An isoleucine on a loop near the N terminus is the centerpiece of this site, with leucines and prolines beside it and a patch of charged residues nearby. The target is a DUF982 domain-containing protein from Mesorhizobium, and the binder is a nanobody.

Target sequence: MSELILPTPMRIKPHGSDTIRDVATLRDASEILIDWPQAKRGPFYQAAREKIEAALETQTGAAEAQEAFAALCSHAGVLVR

Starting nanobody, numbered sequentially rather than by an antibody scheme: DVQLVESGGGLVQPGGSLRLSCAASGFTLINKPTGWFRQAPGKEREFIGSISNNGDRTFYAVSEKGRFTISRDNSKNTLYLQMNSLRPEDTAVYYCAAVEKPRGRPSRAYWGQGTLVTVSS

In silico complex, binder last:
């Protein structure tokens, strides 16, 4: 599968983790969503998952998918500057 | 020793062209997504465009489409940015980036030191 660097590479510190992770591709974001706590899978999570899955499948819409993922991370308080 | 080194920056007149190079040493750009960013004084880093790990796709920021072209020569382990129709607002430090994603491990991003492009009459 072809991978591209995202327009705004991000760093996050997932809940329950002692490490900071780089999010530079949609696959990075998808892997973080796989481990997202079940109890915290609200509307922001659902929007991010849907957009990331669509973008990985169609290989289009990376910017929109990243926006949705960033919104999720900001809402959850895991986004690192 | 792993590094990315940009070159080709300098002073250019509005309407001019420059070709930037980004040479990788200590690792290969093959099968790594790569891209170009820039940062103007007092502004946040801005995405210019990227080329996919296998080279089959390029993606450009909407504002830069049509003036800038990203290419990569794997035999020379070098990423390029061709910039045409340059404007004063293109003045910035230009950075290249590469991402390595080992299976089962966190991604690692490599950044160059940057090369300054000044567009001024």
């Amino acid at each position: 599968m072809s991978e591209l660097i995202l327009p705004t590479p991000m760093r996050i510190k997932p809940h329950g983790s002692d490490t900071i992770r780089d999010v530079a591709t949609l696959r990075d974001a998808s892997e973080i969503l796989i481990d997202w706590p079940q109890a915290k899978r609200g509307p922001f999570y659902q929007a991010a998952r849907e957009k990331i899955e669509a973008a990985l499948e169609t290989q289009t819409g990376a910017a929109e998918a990243q926006e949705a993922f960033a919104a999720l991370c900001s809402h959850a308080g895991v986004l690192v500057r | 020793d792993v590094q990315l080194v940009e070159s080709g920056g300098g002073l250019v007149q509005p309407g001019g062209s420059l070709r930037l190079s980004c040479a990788a040493s200590g690792f290969t750009l093959i099968n790594k997504p790569t891209g170009w960013f820039r940062q103007a004084p007092g502004k946040e880093r801005e995405f210019i465009g990227s080329i996919s790990n296998n080279g089959d796709r390029t993606f450009y920021a909407v504002s830069e489409k049509g003036r800038f072209t990203i290419s990569r020569d794997n035999s020379k382990n070098t990423l390029y940015l061709q910039m045409n129709s340059l404007r004063p607002e293109d003045t910035a430090v230009y950075y290249c980036a590469a991402v390595e994603k080992p299976r089962g491990r966190p991604s690692r991003a490599y950044w160059g030191q940057g090369t300054l492009v000044t567009v001024s009459s």

Every structure and every verdict on binding here is computed, not measured.

At the start, the binder's Pro33, Phe37, Ser50 and Val99 surround target Ile5. The CDR2 loop hydrogen-bonds to target Ser2, Glu3 and Gln59, while CDR3 reaches target Asp28 and Glu31. Each round makes replacements in the best design so far, the incumbent, and is judged against it.

What happens when Gly35 goes to Ala in CDR1 and Pro106 to Tyr in CDR3? Predicted affinity rises sharply, and this becomes the incumbent. Gly35 only grazes target Ile5, whereas alanine's methyl group rests against it. Pro106 has no steady partner, but tyrosine lies against target Thr19 and Arg21. Binder Phe47, Ala109 and Trp111 also gain packing, though Lys101 loses its salt bridge to target Asp28. This round alone cannot divide the credit.

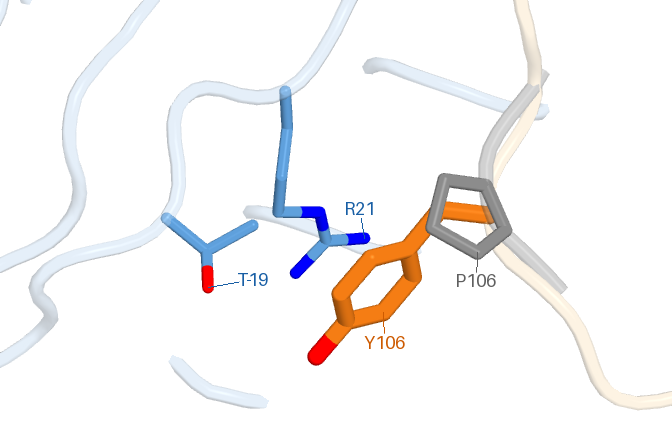
Pro106 to Tyr beside target Thr19 and Arg21, with the old side chain gray, the new one orange and target residues blue. Here and below, any dashes link polar atoms that lie close in one sampled model; a bond that most other predictions lack is treated as absent in the text.

How does Val99 to Tyr in CDR3 fare? It is expected to hurt badly, so valine stays. The ring keeps valine's contact with target Ile5 and adds Asp22 and Ala24, but binder Arg57 and Trp111 lose their packing against target Gln59 and Pro9, respectively. The added bulk may disturb the fit elsewhere.

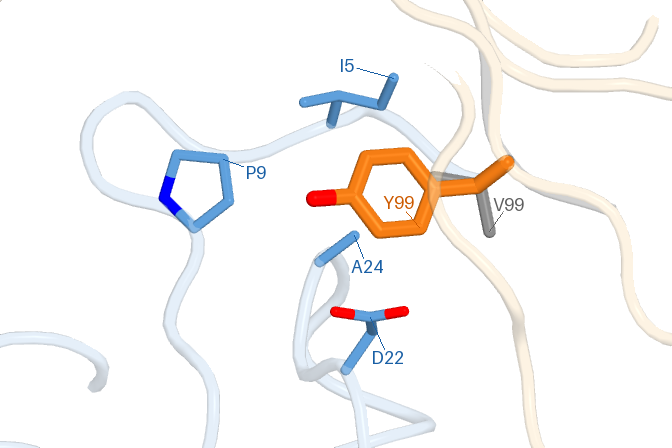
Val99 to Tyr, with target Ile5, Pro9, Asp22 and Ala24.

What about Arg108 to Gln, also in CDR3? Predicted affinity falls steeply, and the incumbent stands. Arginine only brushes target Asp22, yet the variant cannot be placed reliably on the target. Losing a positive charge near an acid might matter, but so slight a contact explains little.

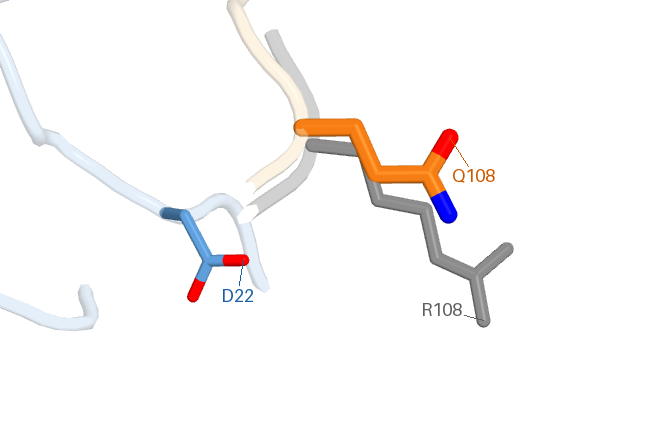
Arg108 to Gln near target Asp22.

What comes of pairing Thr34 to Val in CDR1 with Ala98 to Met in CDR3? The variant is predicted to bind far more weakly and is dropped. Both original residues sit just within reach of target Ile5, and no dependable complex emerges afterward. Either replacement might upset the nanobody's own packing at the base of its loops.

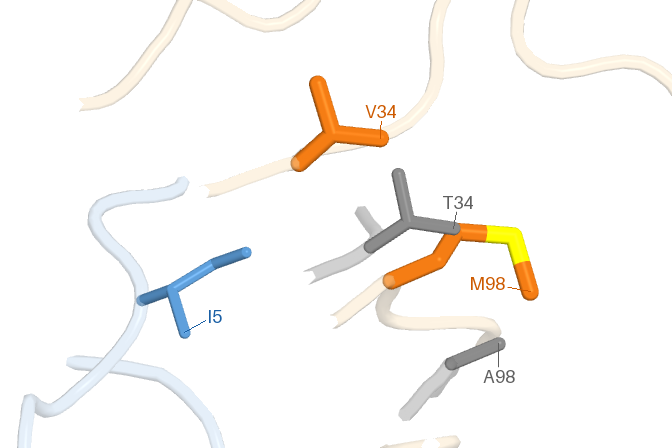
Thr34 to Val and Ala98 to Met near target Ile5.

Where do Tyr106 to Pro and Ser107 to Thr take the design? Predicted affinity drops a long way, and neither is kept. Threonine preserves serine's hydrogen bond to target Asp28, but proline gives up target Thr19 and Arg21. Binder Ala109 also loses its backbone hydrogen bond and packing with target Asp22, suggesting that this stretch of CDR3 shifts.

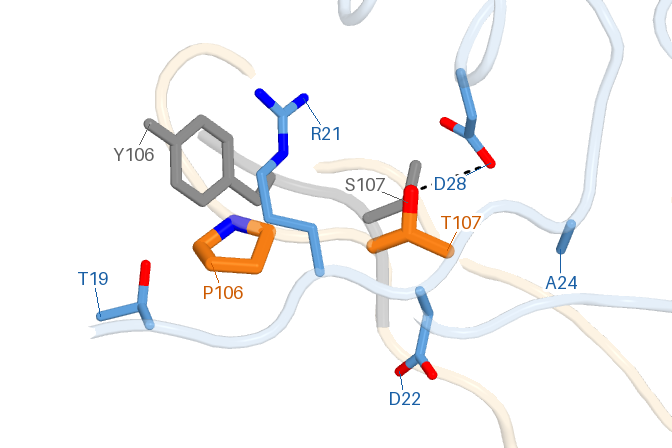
Ser107 to Thr and Tyr106 to Pro, with target Thr19, Arg21, Asp22 and Asp28.

What do Thr34 to Leu in CDR1 and Ser50 to Met in CDR2 do together? They are expected to hurt greatly, leaving the incumbent in place. Thr34 hardly meets target Ile5, but Ser50 packs against it and hydrogen-bonds to its backbone. Methionine is larger and lacks the hydroxyl. That is a plausible cost, although with paired replacements and no trustworthy bound structure the cause stays open.

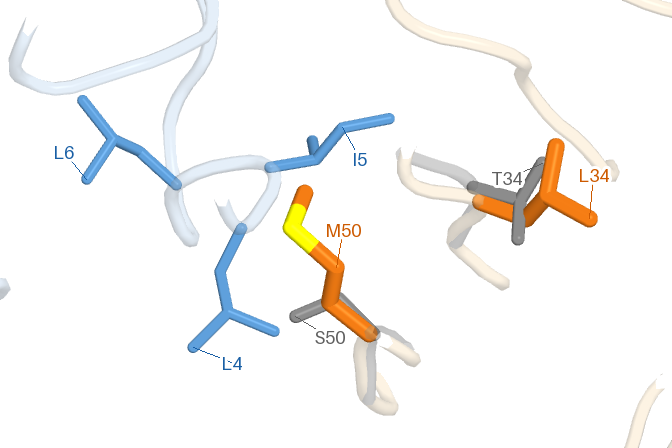
Ser50 to Met and Thr34 to Leu, overlaid on the earlier design's pose beside target Leu4, Ile5 and Leu6.

And Tyr106 to Pro by itself? Predicted affinity falls, so tyrosine stays. Proline touches target Arg21 here but misses Thr19, and binder Ala109 and Trp111 lose their packing against target Asp22 and Pro9. This isolates a contribution from Tyr106, whose broad ring probably helps seat CDR3.

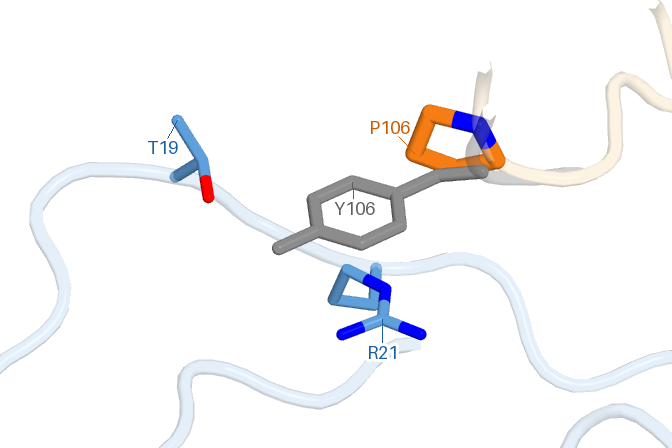
Tyr106 to Pro, with target Thr19 and Arg21.

What if Arg57 to Ser in CDR2 accompanies Tyr106 to Pro? Modelled binding is much weaker, and the pair is discarded. Arg57 hydrogen-bonds to target Ser2 and Gln59 and lies against Leu4, all of which the short serine scarcely reaches. Proline has no steady contact. The loss exceeds that from proline alone, which suggests that arginine's reach matters.

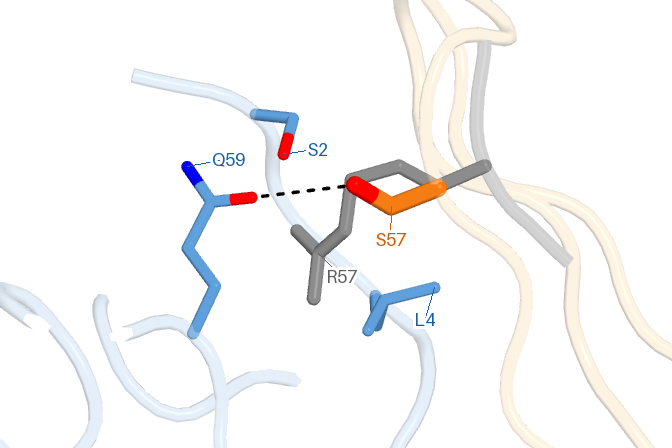
Arg57 to Ser, with target Ser2, Leu4 and Gln59.

How does the design respond to Phe59 to Met in CDR2 and Glu100 to Asp in CDR3? It is predicted to bind more tightly, and both replacements carry forward. Methionine covers target Leu4 and Pro7 just as phenylalanine does, and neither acid at position 100 has a steady target partner. A flexible side chain may fit that nonpolar surface better, but the contacts do not show which replacement helps.

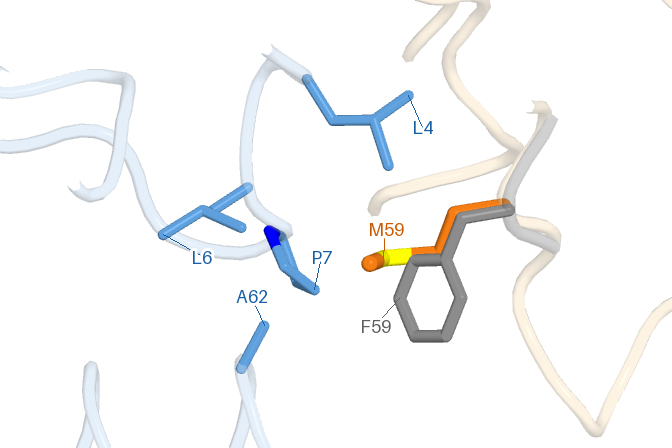
Phe59 to Met, with target Leu4, Leu6, Pro7 and Ala62.

Does Val99 to Ile make a difference? Predicted affinity falls sharply, and valine is retained. Isoleucine still meets target Ile5 and adds Thr25, but binder Met59 leaves target Pro7 and Arg57 loses a hydrogen bond to the backbone of target Ser2. As with tyrosine, a larger residue gains contact locally and loses it elsewhere, implying little spare room.

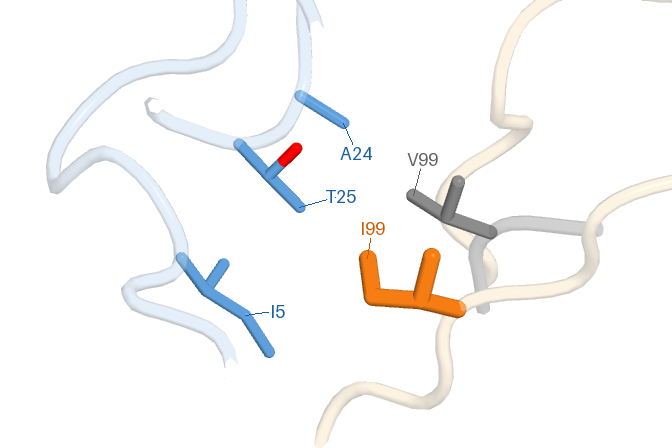
Val99 to Ile, with target Ile5, Ala24 and Thr25.

What is the effect of Ser52 to Arg in CDR2? It is expected to hurt severely and is not adopted. Serine sits against target Leu4, while the arginine variant finds no convincing placement. A long, charged side chain probably cannot fit so close to the target's N-terminal loop.

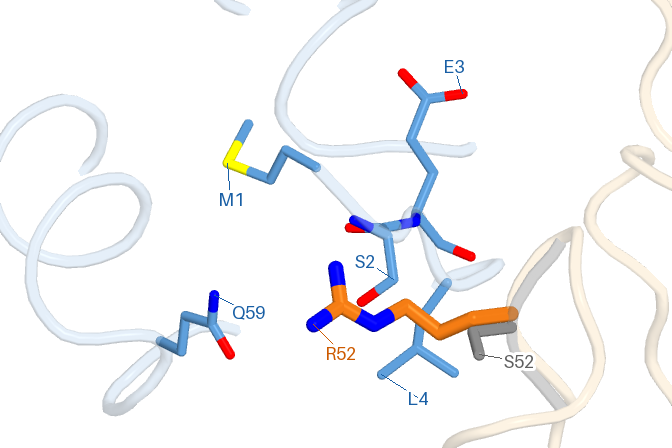
Ser52 to Arg, overlaid on the earlier design's pose near target Ser2, Glu3, Leu4 and Gln59.

How do Tyr106 to Pro and Arg108 to Gln behave in combination? Predicted affinity falls, and the incumbent holds. Proline keeps target Arg21 but loses Thr19, while glutamine, like arginine, only skims target Asp22. The penalty is milder than for Arg108 to Gln alone in the previous incumbent, a difference the contacts do not clearly explain.

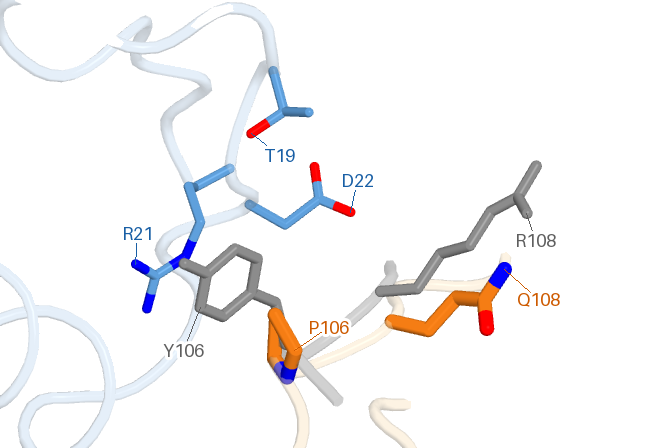
Tyr106 to Pro and Arg108 to Gln, with target Thr19, Arg21 and Asp22.

What follows from Lys101 to Ser in CDR3? The variant is predicted to bind more weakly, so lysine remains. Its salt bridge to target Glu31 disappears with the short, neutral serine, and binder Tyr106 slips off target Thr19. A positive charge that reaches this helix appears useful.

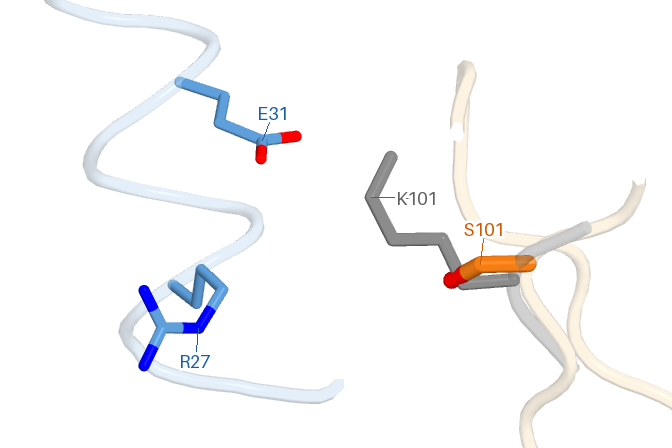
Lys101 to Ser, with target Arg27 and Glu31.

What about Lys101 to Arg, together with Asn53 to Ile in CDR2? The pair is expected to hurt and is set aside. Arginine bridges to target Asp28 instead of Glu31, but also lies against the like-charged target Arg27. Isoleucine loses asparagine's hydrogen bonds to the backbone of target Glu3 and makes only glancing contact. Either replacement could be responsible.

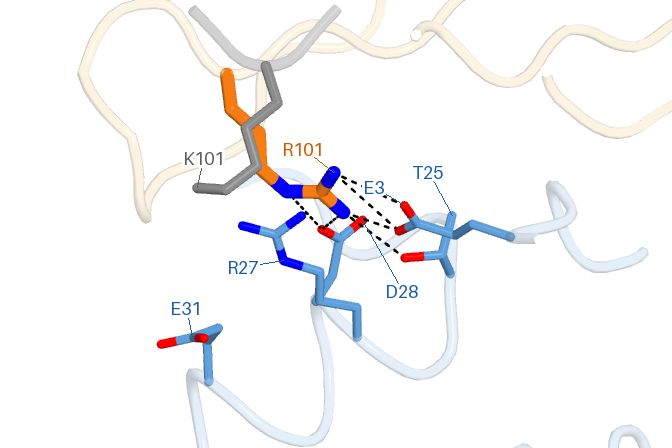
Lys101 to Arg, with target Arg27, Asp28 and Glu31.

What happens with Ser107 to Arg and Ala109 to Lys in CDR3? Predicted affinity plunges, and both are left behind. Arg107 trades serine's hydrogen bond to target Asp28 for salt bridges with Glu3 and Asp28. Lys109 still touches target Asp22, but without alanine's backbone hydrogen bond. Binder Tyr106 and Lys101 lose their partners too, so the new charge pairs seem to come at the expense of the loop's fit.

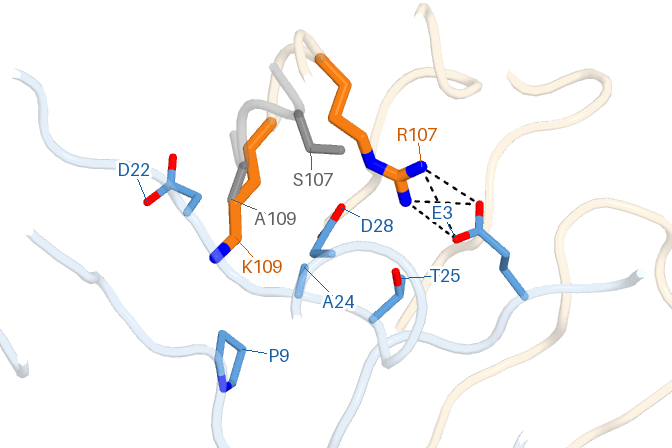
Ser107 to Arg and Ala109 to Lys, with target Glu3, Asp22 and Asp28.

How does Ala109 to Tyr fare? Predicted affinity rises, making this the incumbent. Alanine contacts only target Asp22, whereas tyrosine spreads across Pro9, Asp22 and Ala24. Binder Met59 and Val99 also gain target Ala62 and Ala24, respectively. The wider packing apparently outweighs losing the backbone hydrogen bond to Asp22 and some contact with target Ser2 and Glu3.

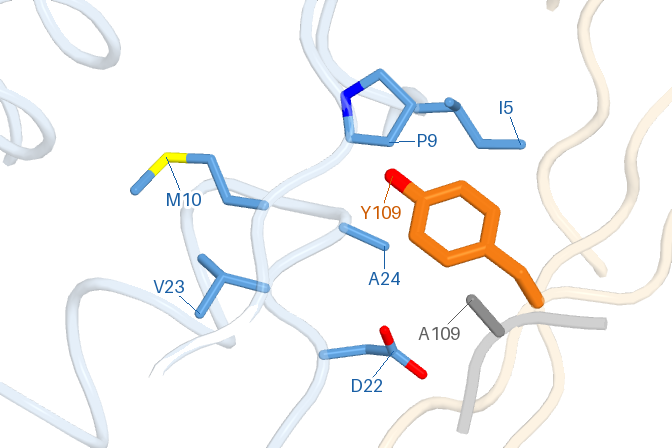
Ala109 to Tyr, with target Pro9, Asp22 and Ala24.

What do Asn53 to Phe and Arg57 to Lys do in CDR2? Predicted affinity is essentially unchanged, so the incumbent stays. Phenylalanine gives up the hydrogen bonds to target Glu3 and leans on Ser2. Lysine keeps arginine's packing and a hydrogen bond to target Gln59 but loses Ser2, which binder Asn54 now hydrogen-bonds to. The gains and losses may simply cancel.

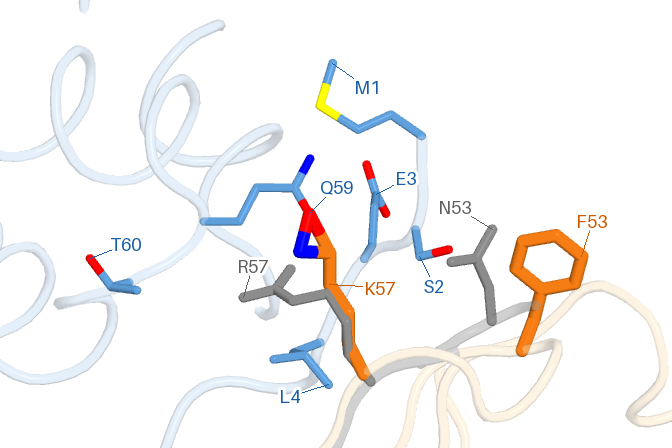
Arg57 to Lys and Asn53 to Phe, with target Ser2, Glu3, Leu4 and Gln59.

The best design overall carries Gly35 to Ala, Phe59 to Met, Glu100 to Asp, Pro106 to Tyr and Ala109 to Tyr. It is predicted to bind far more tightly than the start, with a confidently modelled interface.

Final sequence: DVQLVESGGGLVQPGGSLRLSCAASGFTLINKPTAWFRQAPGKEREFIGSISNNGDRTMYAVSEKGRFTISRDNSKNTLYLQMNSLRPEDTAVYYCAAVDKPRGRYSRYYWGQGTLVTVSS

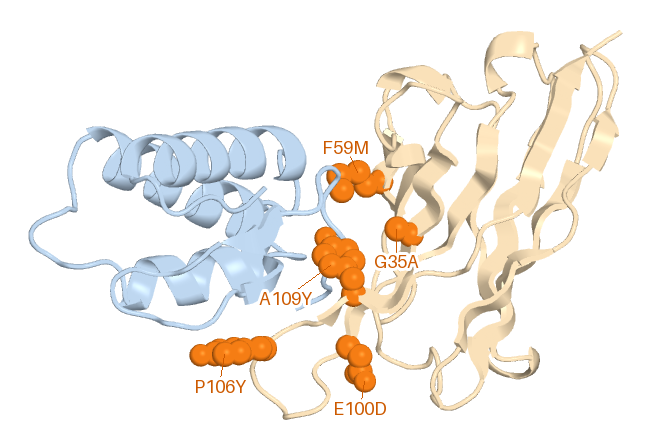
The final complex, with the target pale blue, the binder pale orange and side chains that differ from the start as orange spheres.

The predictions favor a binder that fits closely around target Leu4, Ile5, Pro7 and Pro9. Compact binder residues sit at the center (Pro33, Ala35, Ser50, Ser52 and Val99), with Phe37, Phe47, Met59 and Trp111 supplying nonpolar surface. Ala35, Met59 and Asp100 arrive only in paired replacements, so their individual worth is uncertain. The clearest gains are tyrosines at 106 and 109, lying against target Arg21 and across Pro9, Asp22 and Ala24.

Around that core, the predictions favor a long, positive side chain at binder position 57 facing target Gln59, Ser107 bonded to target Asp28, and keeping Lys101 and Arg108. They argue against extra bulk at 99, arginine at 52 and proline at 106, and against new salt bridges that come with the loss of established CDR3 packing.